Target, an F5/8 type C domain-containing protein from Nitrosopumilus sp. (possibly a single domain of it): MENNDHGSEINWVEVIKKEARGYNDIDLGEVQHIDKESITTQKGNINKDRFYIPKKFVQRFDGNTLWFTLTSEDLNLYKIDKDR

Starting antibody Fv: VH: EVQLQESGPSLVKPSQTLSLTCSVTGDSVTGSKRSWIRKFPGNKLEYMGYINPFGGTEYHPSLKSRISITRDTSKNQYYLQLNSVTTEDTATYYCASGILSVWGAGTTVTVSS VL: DIVLTQSPATLSVTPGDSVSLSCRASQSVEQLLHWYQQKSHESPRLLIKYAELRESGIPSRFSGSGSGTDFTLSINSVETEDFGMYFCQQSNGLISTFGGGTKLEIK

Predicted complex (target, then binder):
């Protein structure tokens, strides 16, 4: 029995520069970089907050927004250190 | 913007440890995945491994027993250590970042007695 | 390891010719396939990322296509500055790998 195509494989070309949102619509900024295990997002223009988020937290891509199951409690766990 | 520069010895004797430094400017060393790649004589590229923004590492399986990638955030540098080198480790070594969008100039290391 | 097989190994052309370079993966890499140019005595230069997205500053004569296991880099109207080595690289495996390269040389 062939596996059906639930939700389709994400087209990563379309995801670059798209909005990234967490659980309960938490703003994670825009998708910057994608590799096998992680997605980098960046929020803000002046104080740029960057996140390095495991792909296991990807819920879906709806054509405009890459949705993550990342909660507000977990946000700091995946924030890249900004002390520069 | 982001710049990478390799430094270290150009000649290492067999059985010794090769140690290289990548100096990062224009970004924090923790700001991106930081990689080491080498190019062998004959134009073959090998991805050696990386250190991610949180300090996690992954290494090429053939190197896993003798490679270490580390960093120093106070110096904004990351490092390659390759133990027990042989002449087959003679290569040009590059540091690179992100999806390998930024590369250092490369440093040629010869392993010879 | 995900093996990337590039063909042909060498491509001899006259400036103005249009060419296609092939990269085939031993298993799907989705769209996480990238193309680099390396000229003599220089570092690799990213040309195409995620199979088809041109990096900033790369001339429009370079284009990429493919998904899964079969990928192509196209150069429309090769210029003298384009001669050198071309590598594909996948970032879908636990560890990244490179293809063996295609040498683009003047005929």
């Amino acid at each position: 029995m062939e596996n059906n195509d639930h939700g389709s494989e994400i087209n990563w070309v379309e995801v670059i520069k798209k909005e990234a949102r967490g659980y309960n619509d938490i703003d994670l900024g825009e998708v910057q970089h994608i590799d096998k295990e992680s997605i980098t997002t960046q929020k803000g223009n002046i104080n740029k907050d960057r996140f390095y988020i495991p792909k296991k937290f990807v819920q879906r891509f709806d054509g405009n927004t890459l949705w993550f199951t990342l909660t507000s409690e977990d946000l700091n766990l995946y924030k890249i250190d900004k002390d520069r | 913007e982001v710049q990478l520069q390799e430094s270290g010895p150009s000649l290492v004797k067999p059985s010794q440890t090769l140690s290289l430094t990548c100096s990062v400017t224009g970004d924090s060393v923790t700001g991106s995945k930081r990689s080491w790649i080498r190019k062998f004589p004959g134009n073959k590229l090998e991805y050696m491994g990386y250190i991610n923004p949180f300090g996690g590492t992954e290494y090429h399986p053939s190197l896993k027993s003798r490679i270490s990638i580390t960093r120093d955030t106070s110096k904004n540098q990351y490092y390659l250590q390759l133990n027990s080198v042989t002449t087959e480790d003679t290569a040009t070594y590059y540091c690179a970042s992100g999806i390998l969008s930024v590369w250092g100039a490369g440093t040629t290391v010869t392993v010879s007695s | 390891d995900i093996v990337l097989t590039q063909s042909p190994a060498t491509l001899s052309v006259t400036p103005g010719d249009s060419v296609s370079l092939s990269c085939r993966a031993s298993q799907s890499v989705e769209q996480l396939l990238h193309w680099y140019q390396q000229k003599s005595h220089e570092s690799p230069r990213l040309l195409i990322k995620y199979a088809e997205l041109r990096e900033s500053g790369i001339p429009s004569r370079f284009s990429g296509s493919g998904s899964g296991t079969d990928f192509t880099l196209s150069i429309n109207s090769v210029e003298t500055e384009d001669f050198g080595m071309y590598f594909c690289q996948q970032s879908n495996g636990l560890i990244s790998t490179f293809g063996g390269g295609t040498k683009l040389e003047i005929k």

Residues are numbered sequentially along each chain, not by an antibody scheme. Binder residues carry the label VH or VL. Nothing here is measured in a laboratory: every structure and outcome is a computed prediction.

VL covers the target's helical Trp12 and Val13, the nearby Ile16, and the stretch from Ile34 to Lys36. VH meets the target's strand residues His33, Arg50 and Tyr52 and the segment from Tyr78 to Ile80. Two salt bridges join VH Asp27 to target Arg50 and VH Lys33 to target Asp35. Each round modifies the parent sequence, meaning the best design so far.

## Round 1: VL Tyr50Arg

VL Tyr50, in CDR-L2, packs against target Ile16 and Ile34 and hydrogen-bonds to the Ile34 backbone. The predicted interface for Tyr50Arg is far worse than that of the parent sequence, which is retained. The variant has no reliable binding pose. A flexible, charged side chain probably substitutes poorly for an aromatic ring on this hydrophobic patch.

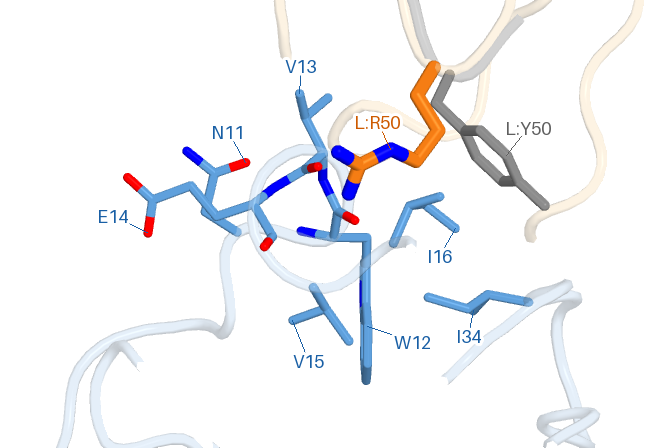
VL Tyr50Arg is laid onto the parent's pose near target Val13, Ile16 and Ile34, with the old side chain gray, the new one orange and target residues blue. Each close-up shows one of several predicted models, with close polar atoms joined by dashes; the text goes by what most predictions agree on, which may be fewer bonds.

## Round 2: VL Gly93Ser

VL Gly93, in CDR-L3, only grazes target Lys36. Predicted affinity for the Gly93Ser variant goes up, and it becomes the parent sequence. The serine contact is just as marginal, but the adjacent VL Leu94 now packs against target Glu37. Replacing a flexible glycine may steady the loop in a shape that allows this.

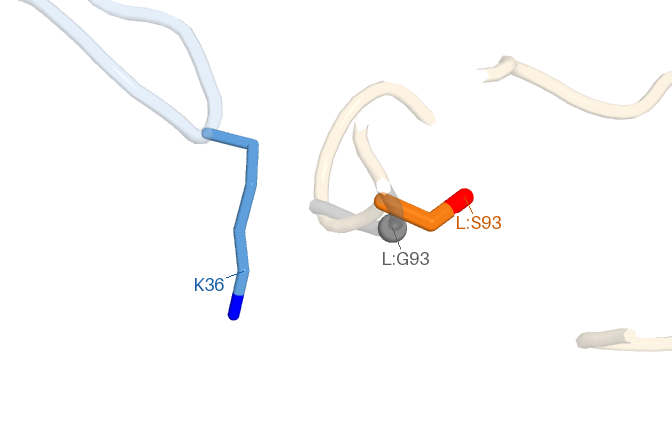
VL Gly93Ser is shown with target Lys36.

## Round 3: VH Phe54His / VL Ser93Trp

VH Phe54, in CDR-H2, rests against target Tyr52, Tyr78 and Lys79, while VL Ser93 brushes target Lys36. The pair makes for a much worse predicted binder and is dropped. VH His54 keeps both tyrosine contacts and hydrogen-bonds to the Tyr52 backbone, but loses Lys79. VL Trp93 adds no contact, and VH Glu58 comes close to the like-charged target Glu37. Reduced hydrophobic packing and charge repulsion may both contribute, but the swaps cannot be separated.

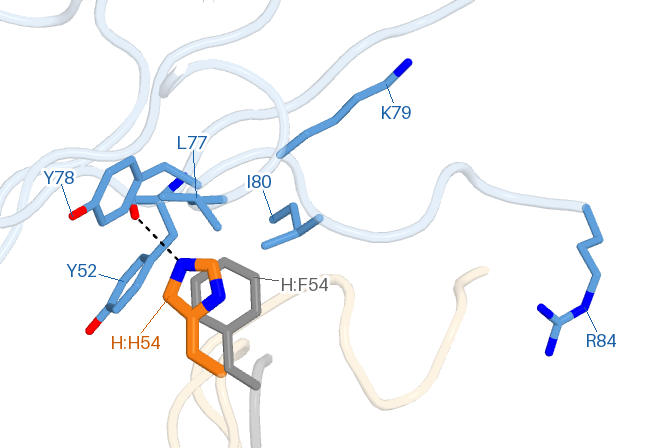
VH Phe54His is shown with target Tyr52, Tyr78, Lys79 and Ile80.

## Round 4: VH Thr30Asn / VL Glu52Gln

VH Thr30, in CDR-H1, lightly touches target Ile80 and Asp81, and VL Glu52, in CDR-L2, packs against target Val13. The modelled interface is better than that of the parent sequence, and both swaps are carried forward. The contacts are unchanged and do not explain the gain. Removing a charge beside the hydrophobic valine could help, although neither swap is tested alone.

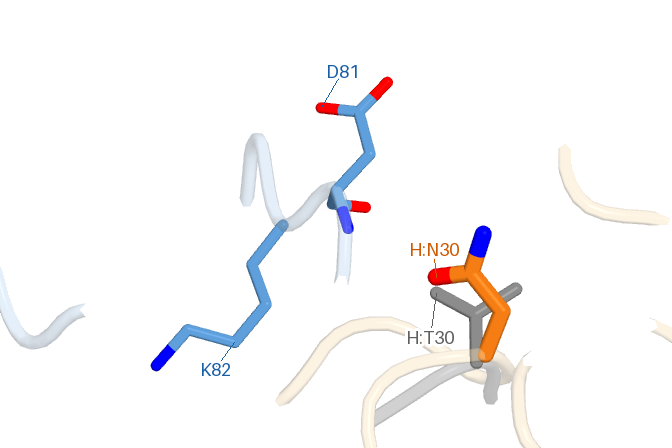
VH Thr30Asn is shown with target Asp81 and Lys82.

## Round 5: VH Ile99Asn

VH Ile99, in CDR-H3, packs against target His33. Predicted affinity for the Ile99Asn variant stays about the same, so the parent keeps isoleucine. Asparagine makes the same contact, which suggests that this spot does not require a hydrophobic side chain.

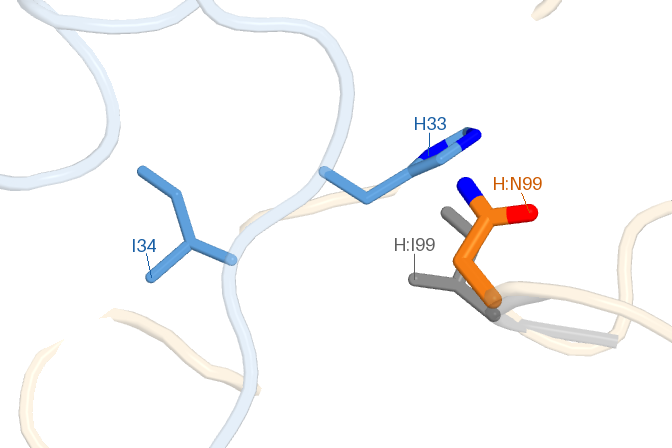
VH Ile99Asn is shown with target His33 and Ile34.

## Round 6: VL Leu53Ile / VL Ser93Asp

VL Leu53, in CDR-L2, lies against target Val13 and Ile16, and VL Ser93 skims target Lys36. Together the swaps make for a worse predicted binder, and neither is kept. VL Ile53 retains both contacts, and VL Asp93 forms no salt bridge with the lysine. VL Tyr50 loses a contact it has in the parent, with target Val13. The branching of isoleucine may disturb that packing, but the aspartate could also be responsible.

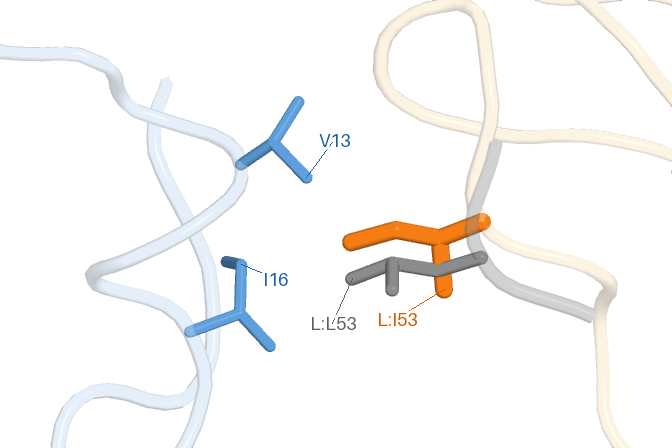
VL Leu53Ile is shown with target Val13 and Ile16.

## Round 7: VH Gly31Pro

VH Gly31, in CDR-H1, hydrogen-bonds through its backbone to target Arg50. The computed interface for Gly31Pro is worse than that of the parent sequence, and glycine stays. Proline packs against target Lys82, but the Arg50 bond is gone. Its ring restricts the backbone and probably prevents the geometry that bond needs.

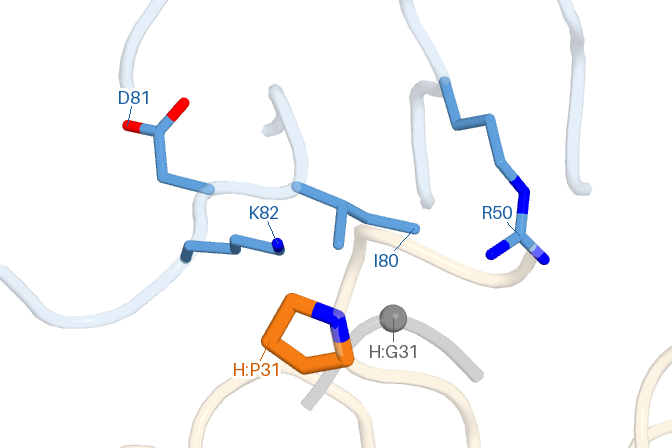
VH Gly31Pro is shown with target Arg50, Ile80, Asp81 and Lys82.

## Round 8: VH Ser32Leu / VL Leu32Gly

VH Ser32, in CDR-H1, grazes target Arg50. VL Leu32, in CDR-L1, lightly touches target Ile34, Asp35, Lys36 and Lys55. Predicted affinity drops sharply, and the pair is discarded.

VH Leu32 packs against target Arg50, and VH Ser28 gains a hydrogen bond to the backbone of target Lys82. VL Gly32, however, makes no stable contact. VL Glu30 and Gln31 lose their hydrogen bonds to target Trp12, and VL Gln31 also leaves target Asn11. The VL leucine may brace its loop, though the VH swap could share in the loss.

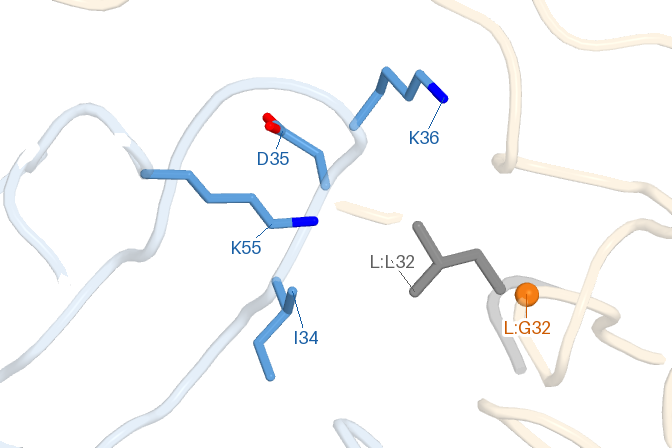
VL Leu32Gly is shown with target Ile34, Asp35, Lys36 and Lys55.

## Round 9: VL Asn92Lys / VL Leu94Phe

In CDR-L3, VL Asn92 has marginal contact with target Lys36, and VL Leu94 packs against target Glu37. The pair makes for a far worse predicted binder and is not retained. No dependable pose emerges, so contacts offer no explanation. A positive charge near target Lys36 and a bulkier ring near Glu37 are both possible causes.

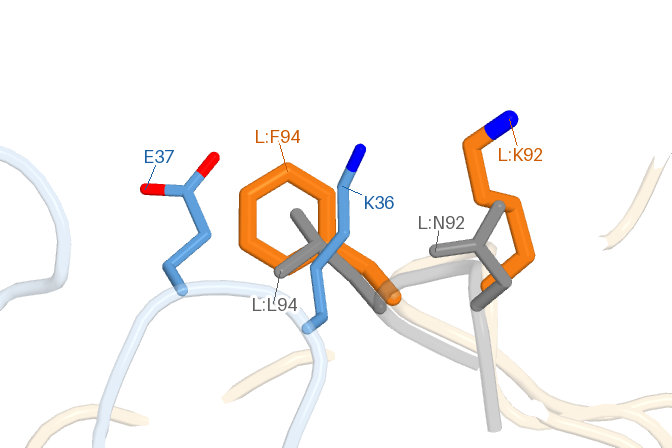
VL Asn92Lys / VL Leu94Phe is shown with target Lys36 and Glu37.

## Round 10: VH Asn30Val

VH Asn30 brushes target Ile80 and Asp81. The predicted interface for Asn30Val is about equal to that of the parent sequence, which stands. Valine touches the same residues and target Lys82, all lightly, while VL Gln31 loses its packing against target Val13. Such loose contact at VH position 30 probably leaves little preference between polar and nonpolar side chains.

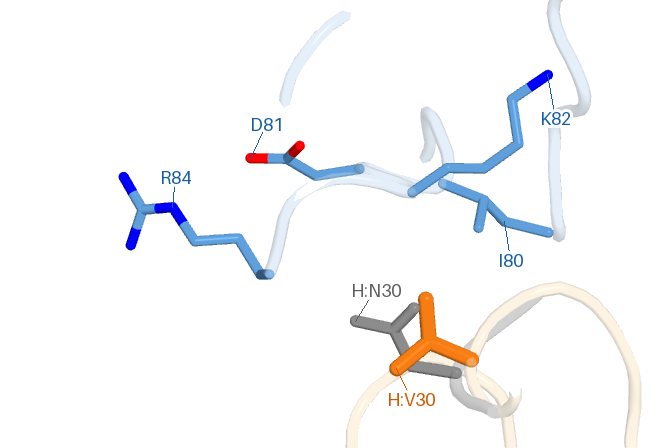
VH Asn30Val is shown with target Ile80, Asp81, Lys82 and Arg84.

## Round 11: VL Ser91Asp

VL Ser91, in CDR-L3, forms a backbone-to-backbone hydrogen bond with target Lys36. Predicted affinity for the Ser91Asp variant rises, and it becomes the parent sequence. Aspartate keeps that bond and packs against target Asp35, while VL Leu32 gains packing against target Ile34. The two aspartates would ordinarily repel each other. Closer packing may outweigh this, and VH Lys33, already paired with target Asp35, may offset some of the charge.

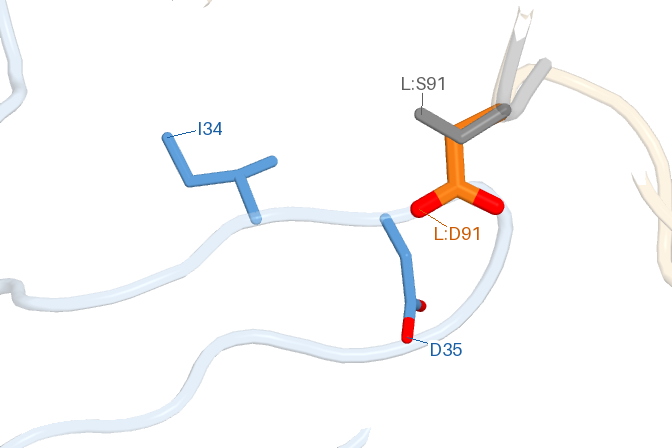
VL Ser91Asp is shown with target Ile34 and Asp35.

## Round 12: VL Tyr50Trp

VL Tyr50 now contacts target Val13, Ile16 and Ile34 and still hydrogen-bonds to the Ile34 backbone. Tyr50Trp makes for a worse predicted binder, so tyrosine remains. Tryptophan preserves the hydrogen bond and the Val13 and Ile16 contacts, but packs against target His33 in place of Ile34. VL Leu32 also loses target Ile34. The larger ring appears to suit the patch chemically but to fit it less well.

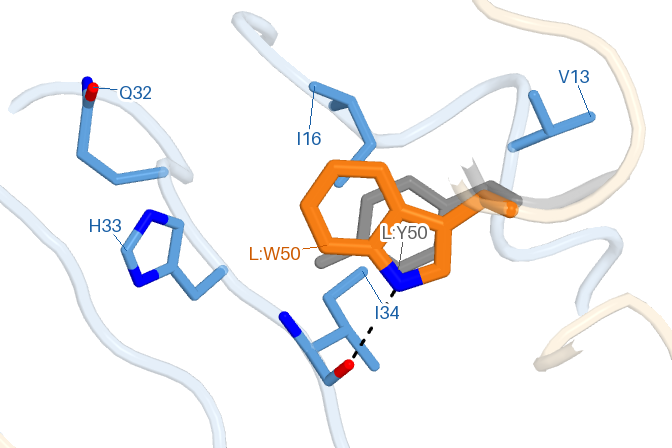
VL Tyr50Trp is shown with target Val13, Ile16, His33 and Ile34.

## Round 13: VL Tyr50Lys

This swap replaces the same tyrosine, which covers target Val13, Ile16 and Ile34. The modelled interface for Tyr50Lys is far worse than that of the parent sequence, and the swap is rejected. As with arginine, no trustworthy pose results. Lysine probably lacks the broad face needed here and brings a charge to a nonpolar surface.

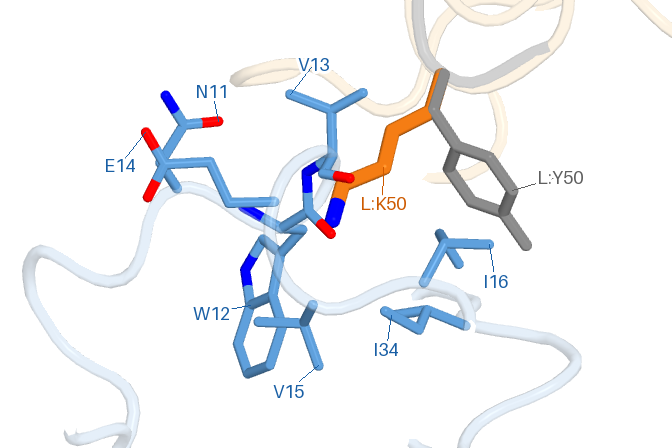
VL Tyr50Lys is laid onto the parent's pose near target Val13, Ile16 and Ile34.

## Round 14: VH Asn30Ser

In the current parent, VH Asn30 hydrogen-bonds to the backbone of target Asp81. Predicted affinity for the Asn30Ser variant is essentially unchanged, and asparagine is kept. Serine bonds to the backbone of target Arg84 instead. Together with the valine result, this suggests a tolerant position where no particular hydrogen bond matters much.

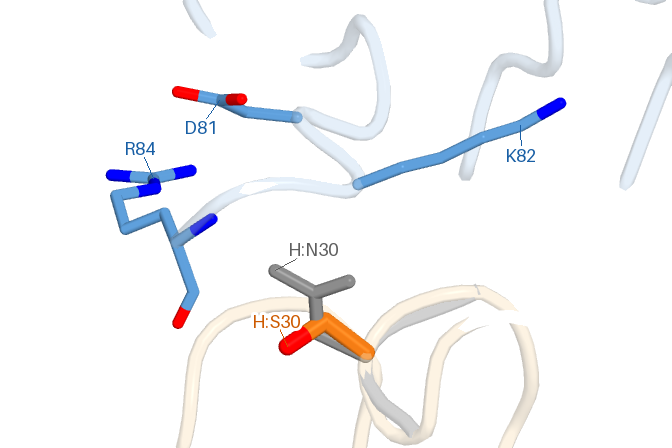
VH Asn30Ser is shown with target Asp81, Lys82 and Arg84.

## Round 15: VH Lys33Glu / VL Asn92His

VH Lys33, in CDR-H1, forms a salt bridge with target Asp35, and VL Asn92 grazes target Lys36. The combination makes for a worse predicted binder and is set aside.

VH Glu33 packs against and hydrogen-bonds to target Tyr52, but places a negative charge beside Asp35. VL His92 remains peripheral, and VL Asp91 gains a salt bridge with target Lys36. VH Ile99, VL Leu32 and VL Tyr50 lose their packing against target His33, Asp35 and Val13, respectively. The charge reversal is a plausible cause, although it is not isolated.

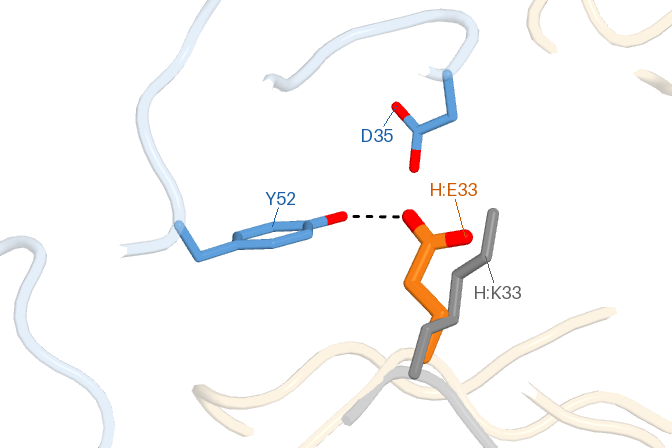
VH Lys33Glu is shown with target Asp35 and Tyr52.

## Round 16: VL Tyr50Arg

The swap from round 1 recurs in the current parent, where VL Tyr50 packs against target Val13, Ile16 and Ile34 and bonds to the Ile34 backbone. The computed interface is again far worse than that of the parent sequence, which is retained. The variant still lacks a reliable pose, so the intervening gains do not appear to compensate for losing the ring.

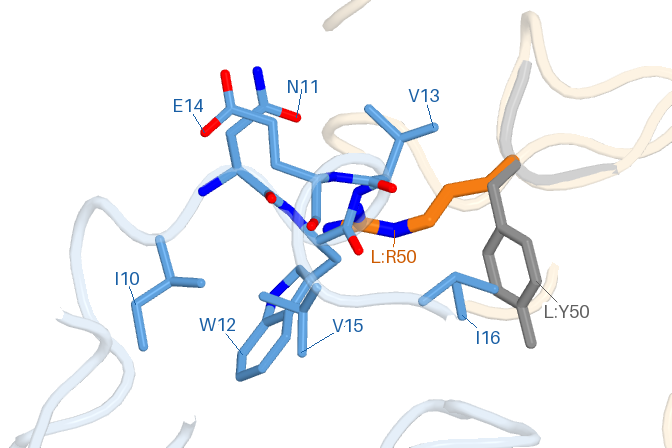
VL Tyr50Arg is laid onto the parent's pose near target Trp12, Val13 and Ile16.

## The resulting design

The best design overall comes from round 11: VH: EVQLQESGPSLVKPSQTLSLTCSVTGDSVNGSKRSWIRKFPGNKLEYMGYINPFGGTEYHPSLKSRISITRDTSKNQYYLQLNSVTTEDTATYYCASGILSVWGAGTTVTVSS VL: DIVLTQSPATLSVTPGDSVSLSCRASQSVEQLLHWYQQKSHESPRLLIKYAQLRESGIPSRFSGSGSGTDFTLSINSVETEDFGMYFCQQDNSLISTFGGGTKLEIK

It carries VH Thr30Asn / VL Glu52Gln / VL Ser91Asp / VL Gly93Ser. Its interface is modelled with confidence and is predicted to be far better than that of the starting design.

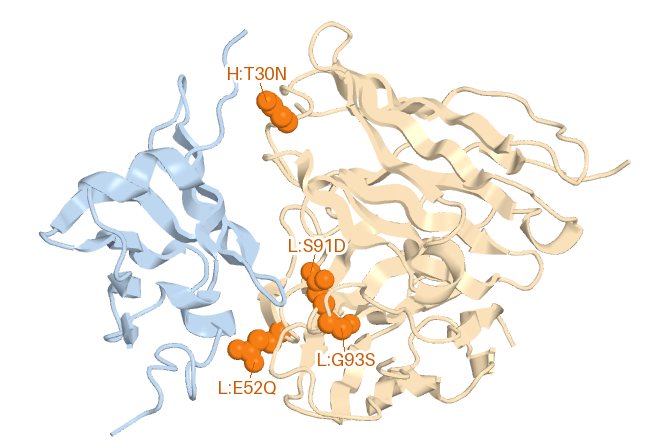
The final complex is shown with the target pale blue, the binder pale orange and the side chains that differ from the start as orange spheres.

## What the predictions favor

The clearest preference is for tyrosine at VL 50, covering target Val13, Ile16 and Ile34 and bonding to the Ile34 backbone. Tryptophan fits less well, and arginine and lysine are strongly disfavored. In CDR-L3, the predictions favor aspartate at VL 91, with its backbone bonded to target Lys36, and serine over glycine at VL 93. In CDR-H1, they favor glycine over proline at VH 31, preserving the bond to target Arg50.

Other preferences rest on paired swaps and are less certain. They include leucine at VL 32, 53 and 94, neutral glutamine at VL 52, phenylalanine at VH 54 against target Tyr52 and Tyr78, and a positive side chain at VH 33 facing target Asp35. The salt bridge from VH Asp27 to target Arg50 and the bonds from VL Glu30 and Gln31 to target Trp12 are present in the final model but are not directly tested.

VH 30 and VH 99 tolerate both the polar and the nonpolar residues tried. The predictions argue against charge on the hydrophobic patch and, more tentatively, against stripping the side chain from VL 32 or enlarging those at VL 92 to 94.